Engineer: A lone methionine, set beside a glycine on a helix, marks the site on our target, Prophage P1 protein 7 from Lactiplantibacillus.

The target sequence is: MDRVKDIVKAIVNRYHTADPFVIAEKLNIQVEWCDFWAMPLGKNAYDNKEPIILLNNSIKHTPTQYFILGHELGHVIFHEGLIGYYTSVKHGHSKFEREADEFSVGLMGMLFIEENGHIPYSYRELAHQYGVPSDIDD

The starting design, a 66-residue minibinder, is: SPEKEDIDYYIDAALDFVYNVKDAGGDAPPELKKLARFYVKVIVDALRESGEPDDLAFAKEVEKIL

Structure prediction before any mutation:
Amino acid sequence: MDRVKDIVKAIVNRYHTADPFVIAEKLNIQVEWCDFWAMPLGKNAYDNKEPIILLNNSIKHTPTQYFILGHELGHVIFHEGLIGYYTSVKHGHSKFEREADEFSVGLMGMLFIEENGHIPYSYRELAHQYGVPSDIDD
Amino acid sequence: SPEKEDIDYYIDAALDFVYNVKDAGGDAPPELKKLARFYVKVIVDALRESGEPDDLAFAKEVEKIL
């Protein structure tokens, strides 16, 4: 069983939802909306060693806010405070980005079921509702 | 394409929740029992849409969990 998929299942079972905003609240992770000049759409920051997720106002009230928050949650859960370290480590960085994407895609699939009452028929539905990038390959 | 693997993953994740609620029994809050019944319907519908004999048999078992 894929480690990332197992963690998504555990989280949805523990918190009874796949909504990343509710999950962040239940994990006591602050989510703050900020104006960034361009990129990133989201990033992790720390206040007194507690994680804070910063989301770009440009994605607020769009489907993309869900995928990006899920991605940043993936970093907090799997990589807890290591993003600054791994941005200077080439190979570790790309692995963690893939894991964060995989986490968010899995979470959005479960959120789709939660909100629509059926399994997603394709990733196009996840792209439409939750901003999952259309170029994410399995 | 891992589309079948993704469908199986979603079913397994929903089943884990349903069994956790079953195992809690009478101690499970009513809202979790409602959510578990919602997931039972989702799982059963997906299995029946497959049409495969093993999936149809499993759908009958899933209907009995709660």

Analyst: Every structure and binding outcome here is a computational prediction, not an experimental measurement. Each variant swaps binder residues in the template, the best design so far, and the two computed interfaces are compared.

Engineer: Take Y10F/F38I. On binder helix 1, Y10 lies against the target's G109, I113, I119 and P120. On helix 2, F38 meets the target's I113, E114 and G117. What happens?

Analyst: The variant scores about level with the template, which stays. F10 touches target G109, M110 and I113, while I38 only grazes the old partners. New contacts from binder L35, Y39 and V42 may offset the lost packing.

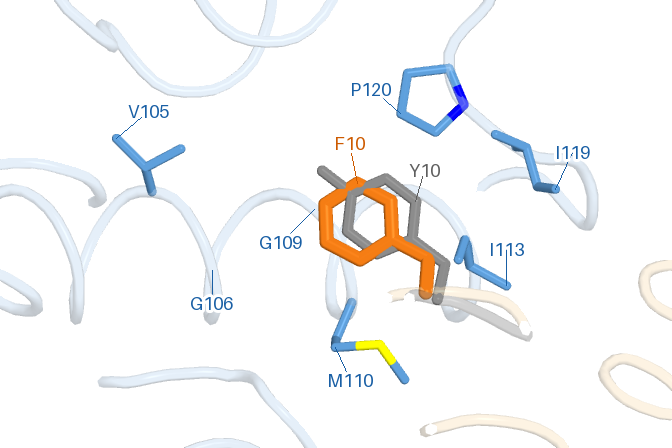
Y10F near target G109, M110, I113 and I119, with the old side chain gray, the new one orange and target residues blue. Only one of the repeated predictions is pictured each time, with dashes for its possible hydrogen bonds; the text goes by what most predictions agree on, which may be fewer bonds.

Engineer: N20, on helix 1, hydrogen-bonds to target N13. How does N20R fare?

Analyst: It scores far below the template and is dropped. The binder can no longer be placed reliably, so no contacts explain the loss. A long, positive side chain may be unwelcome beside a target helix that carries lysines.

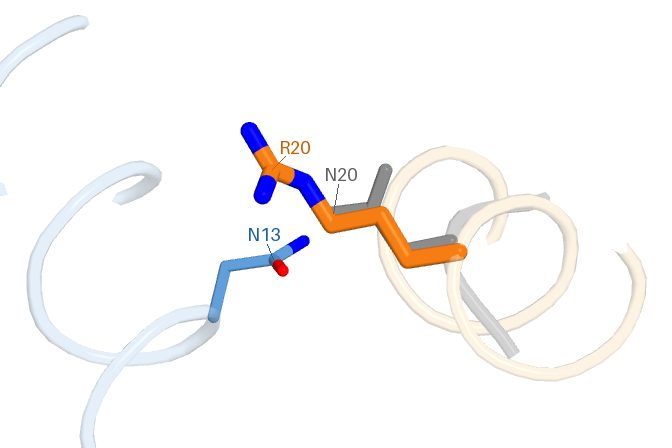
N20R beside target N13.

Engineer: What about P2K/V42H? P2 has no lasting target contact, and V42, on helix 2, rests on target I113 and G117.

Analyst: The calculation strongly disfavors the pair and finds no dependable binding position. A larger, polar histidine may fit poorly in valine's nonpolar spot, but the swaps cannot be separated. Neither is kept.

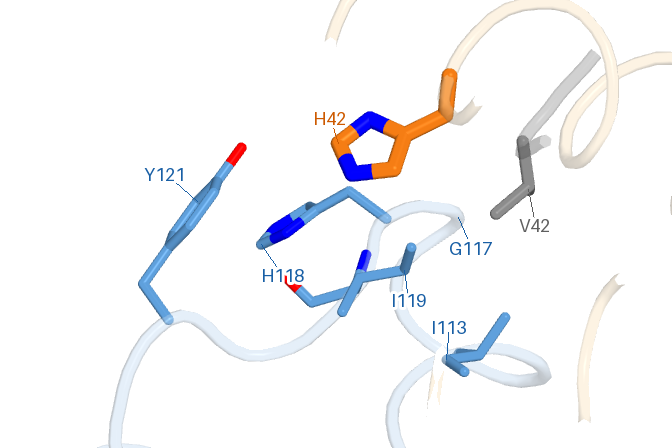
V42H with target I113, G117, H118 and I119.

Engineer: A13, on helix 1, touches target K9 and M110. What does A13I do?

Analyst: The modelled interface improves greatly, and this becomes the template. I13 keeps both partners and adds target K5 and V8, probably filling space that alanine leaves empty. Lysine's hydrocarbon stem makes a reasonable partner for isoleucine. Nearby, binder D12 replaces D6 in a salt bridge to target K5, and binder D16 trades its bridge to target K9 for a hydrogen bond to target N13.

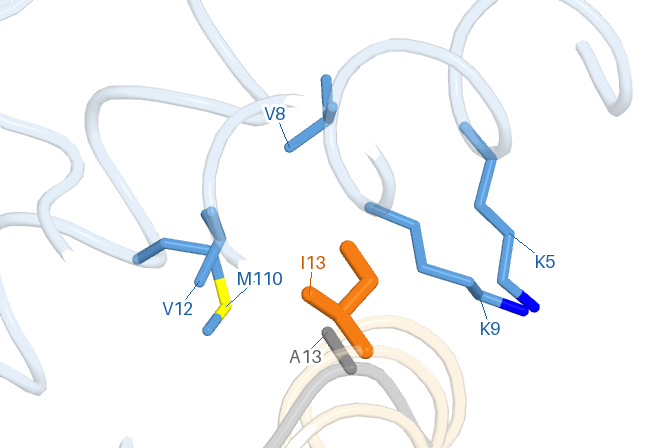
A13I among target K5, V8, K9 and M110.

Engineer: And I7R? That helix 1 isoleucine leans on I119 in a target loop.

Analyst: It scores above the template and is carried forward. R7 only brushes I119, while binder E49 gains a hydrogen bond to target Y121. The benefit may be indirect, but the contacts do not establish its cause.

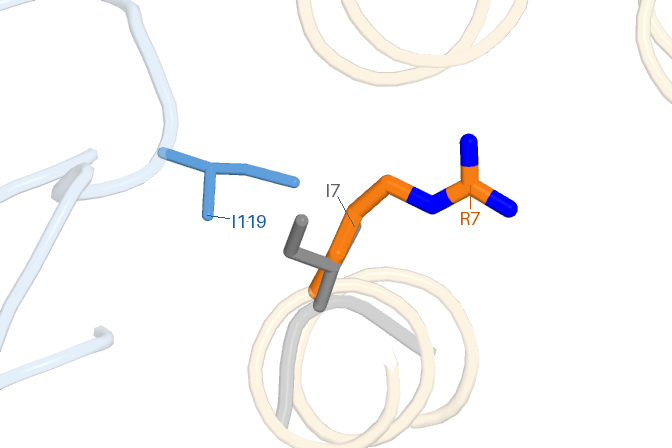
I7R next to target I119.

Engineer: E49, on helix 2, rests against target Y121 as well as bonding to it. What comes of E49L?

Analyst: The result is essentially unchanged, so E49 stays. Leucine cannot form that hydrogen bond and hardly reaches Y121, which suggests the bond contributes little.

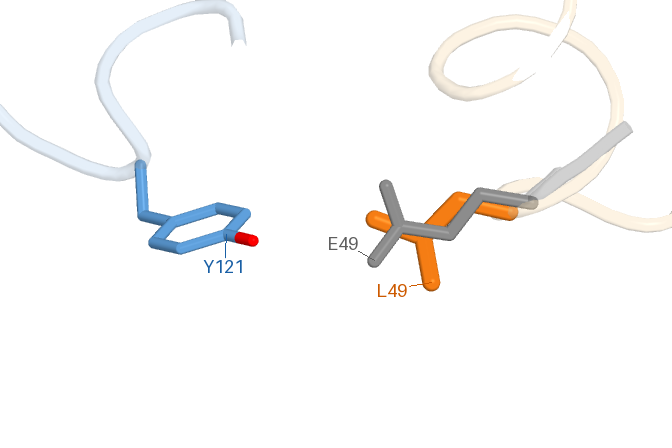
E49L beside target Y121.

Engineer: Consider Y10Q/E49L. Y10 now contacts target G106, G109, M110, I113 and I119, and E49 still bonds to target Y121.

Analyst: The modelled interface deteriorates sharply, with no trustworthy placement of the binder, and the template stands. Since E49L alone is neutral, Y10Q is the likely cause. Glycines leave a shallow surface on a helix, which a broad ring probably covers better than polar glutamine.

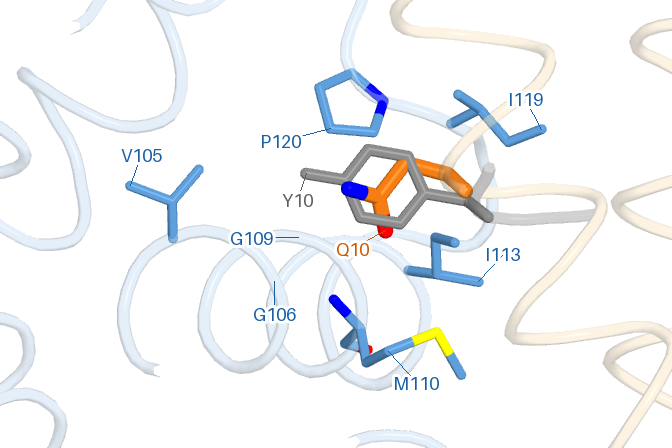
Y10Q with target G106, G109, M110, I113 and I119.

Engineer: How about D6M/A14M, both on helix 1? D6 now only skims target Y123, and A14 just reaches target M110.

Analyst: The calculation favors the pair, and both swaps enter the template. M6 lies along target P120, S122 and Y123, and M14 against target M110, I113 and I119, although binder Y39 loses I113. Long, flexible, nonpolar side chains plausibly close gaps here, but neither swap can take the credit alone.

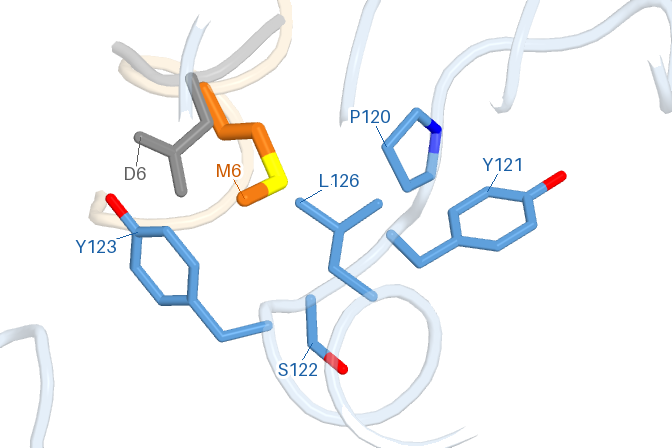
D6M near target P120, S122 and Y123.

Engineer: Binder I13 sits among target K5, V8, K9 and M110. What is the effect of I13E?

Analyst: It scores below the template, so isoleucine stays. E13 keeps those neighbors and hydrogen-bonds to the K9 backbone, but forms no salt bridge with either lysine. Binder F17 and Y39 also lose target V12. Partly burying a charge probably costs more than the new bond returns.

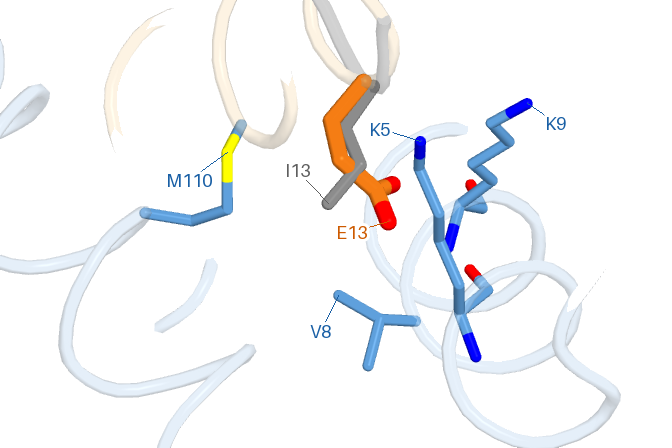
I13E among target K5, V8, K9 and M110.

Engineer: And M14Y/N20H? M14 touches target M110, I113 and I119, while N20 has its hydrogen bond to target N13.

Analyst: The modelled interface deteriorates, and both swaps are set aside. Y14 keeps M110 and I113 but misses I119, and H20 scarcely meets N13. Binder I11, I13 and F17 lose packing too. A rigid ring at position 14 may nudge the helix out of place, though either swap could be responsible.

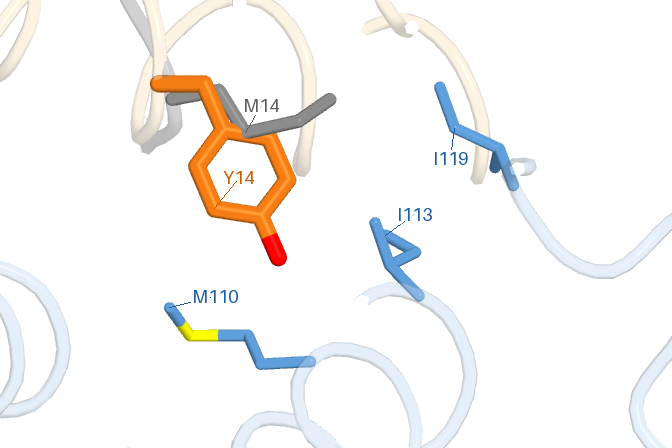
M14Y against target M110, I113 and I119.

Engineer: F17, on helix 1, covers target V12 and N13, and E49 pairs with target Y121. Where does F17Y/E49Y land?

Analyst: About even with the template, which is retained. Y17 keeps its partners and adds a hydrogen bond to target H16, while Y49 makes no consistent target contact. The effects may both be small, or they may cancel.

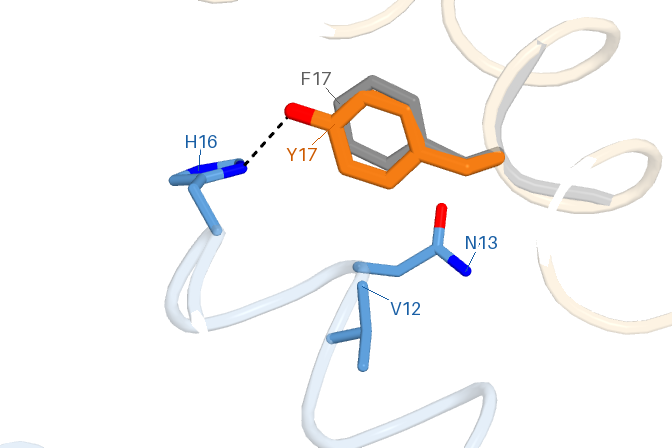
F17Y with target V12, N13 and H16.

Engineer: What does N20Y do, given asparagine's hydrogen bond to target N13?

Analyst: The calculation has no real preference, and N20 remains. Y20 loses the bond and makes only glancing contact with N13. The bond therefore looks dispensable and bulk tolerable, so the trouble with N20R more likely lies in arginine's charge or shape. This also casts some suspicion on M14Y in M14Y/N20H, without settling the matter.

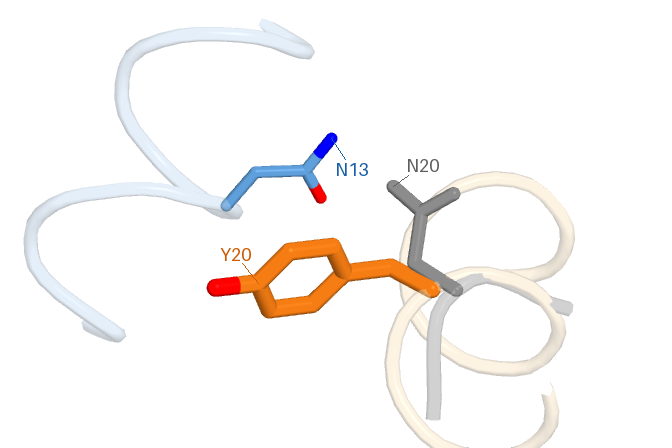
N20Y beside target N13.

Engineer: Now Y10M/I13E. Y10 hydrogen-bonds to the backbone of target V105 and spans G106, G109, M110, I113 and I119. Binder I13 meets target K5, V8, K9 and M110.

Analyst: This scores far below the template and is discarded. M10 loses the V105 bond and G106, while E13 retains only K9 and M110. The salt bridge from binder D12 to target K5 also goes. The drop exceeds that for I13E alone, suggesting that methionine replaces the ring poorly, at least in this combination.

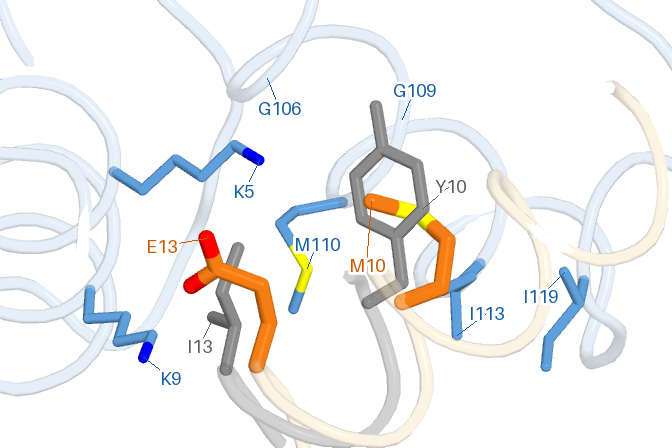
Y10M/I13E with target K5, K9, G106, M110 and I113.

Engineer: What about Y10F alone, starting from the same tyrosine contacts, including the bond to target V105?

Analyst: The modelled interface holds steady, and the template keeps Y10. F10 lacks the hydrogen bond but preserves the packing on target G106, G109, M110, I113 and I119. Taken with the glutamine and methionine variants, this implies that the aromatic ring matters much more than its hydroxyl.

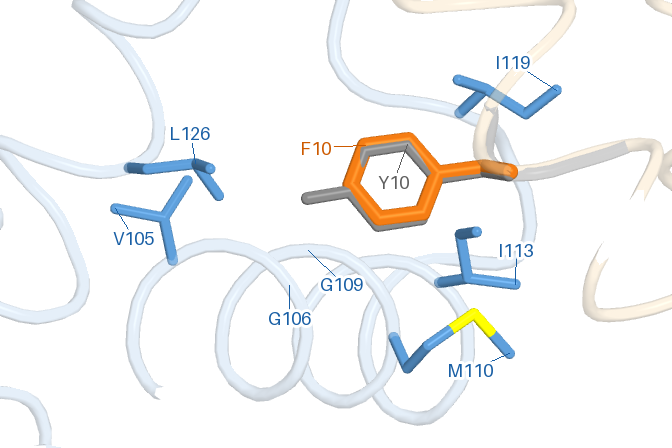
Y10F near target V105, G106, G109, M110 and I113.

Engineer: L32, on helix 2, rests against target H16. How does L32S compare?

Analyst: It makes no appreciable difference and is not adopted. S32 still touches H16 and hydrogen-bonds to it, and binder F17 also reaches that histidine. Histidine can take polar or nonpolar partners, which may be why either side chain serves.

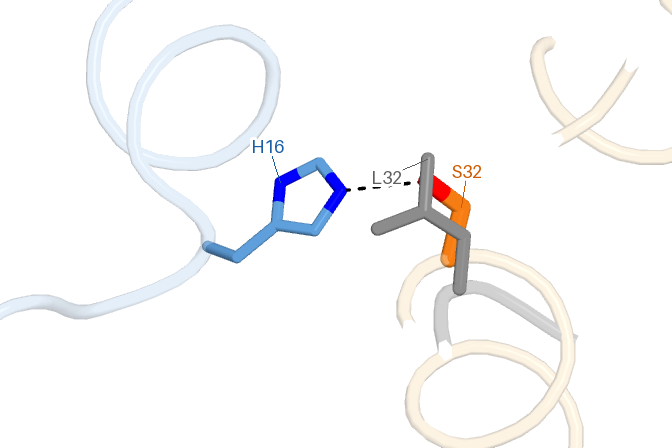
L32S beside target H16.

Engineer: And F38S, where the phenylalanine lies across target I113, E114 and G117?

Analyst: It scores on a par with the template, so F38 stays. S38 has no persistent contact with the target. As with Y10F/F38I, giving up this ring seems to cost little, so a residue can touch the target without contributing much.

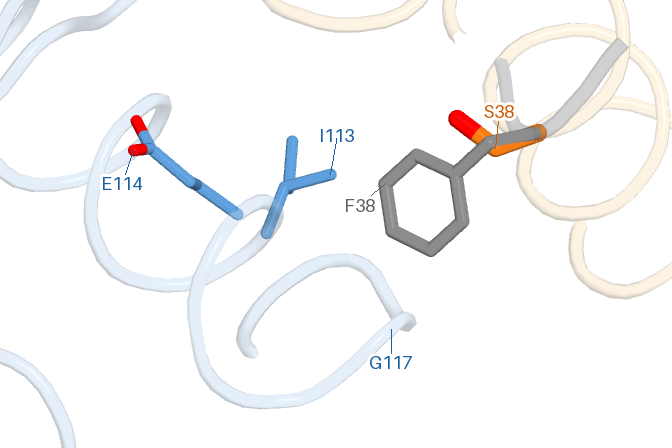
F38S with target I113, E114 and G117.

Engineer: M6 runs along target P120, S122 and Y123. What happens with M6I?

Analyst: The calculation rates the two alike, and methionine is kept. I6 loses P120 but still meets S122 and Y123, so a shorter nonpolar side chain appears sufficient.

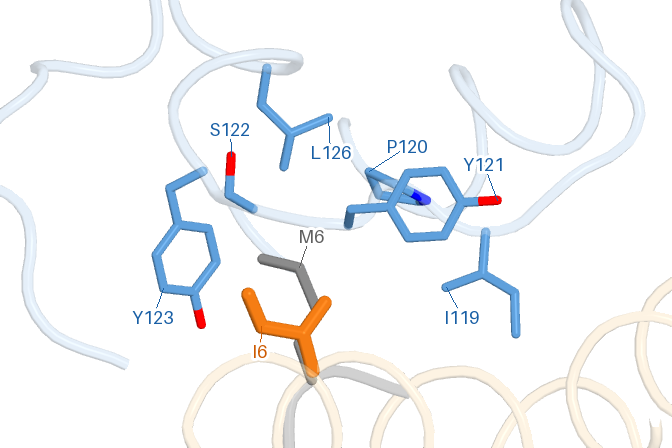
M6I near target P120, S122 and Y123.

Engineer: Which design comes out best overall?

Analyst: The one carrying D6M/I7R/A13I/A14M. It scores far above the start, and its interface is predicted with confidence.

Its sequence is: SPEKEMRDYYIDIMLDFVYNVKDAGGDAPPELKKLARFYVKVIVDALRESGEPDDLAFAKEVEKIL

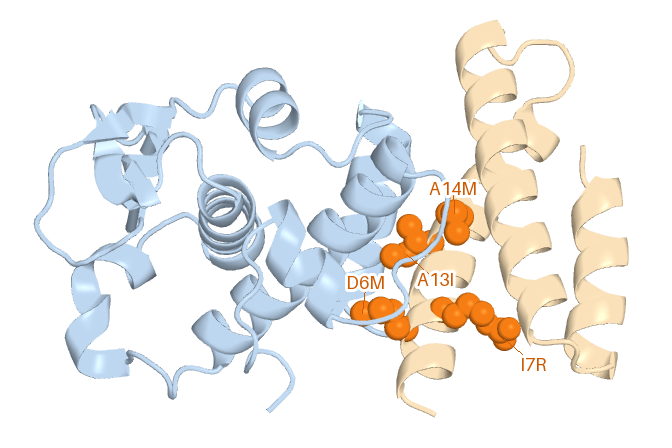
The whole final complex, with the target pale blue, the binder pale orange and the side chains of D6M/I7R/A13I/A14M as orange spheres.

Engineer: So what does this target want from a binder?

Analyst: The predictions favor nonpolar packing from binder helix 1 around target M110. The clearest preferences are an aromatic ring at binder position 10, tyrosine or phenylalanine, over target G106 and G109, and isoleucine at position 13 against target K5, V8, K9 and M110. Methionines at positions 6 and 14 are favored as a pair, with isoleucine serving equally at 6. Arginine is favored at 7 for reasons that remain unclear.

Binder positions 32, 38 and 49 tolerate the swaps tried, and individual hydrogen bonds to target H16 or Y121 seem to count for little. The predictions advise against glutamate at 13, arginine at 20 and giving up the ring at 10. They also disfavor P2K/V42H and M14Y/N20H, though only as pairs.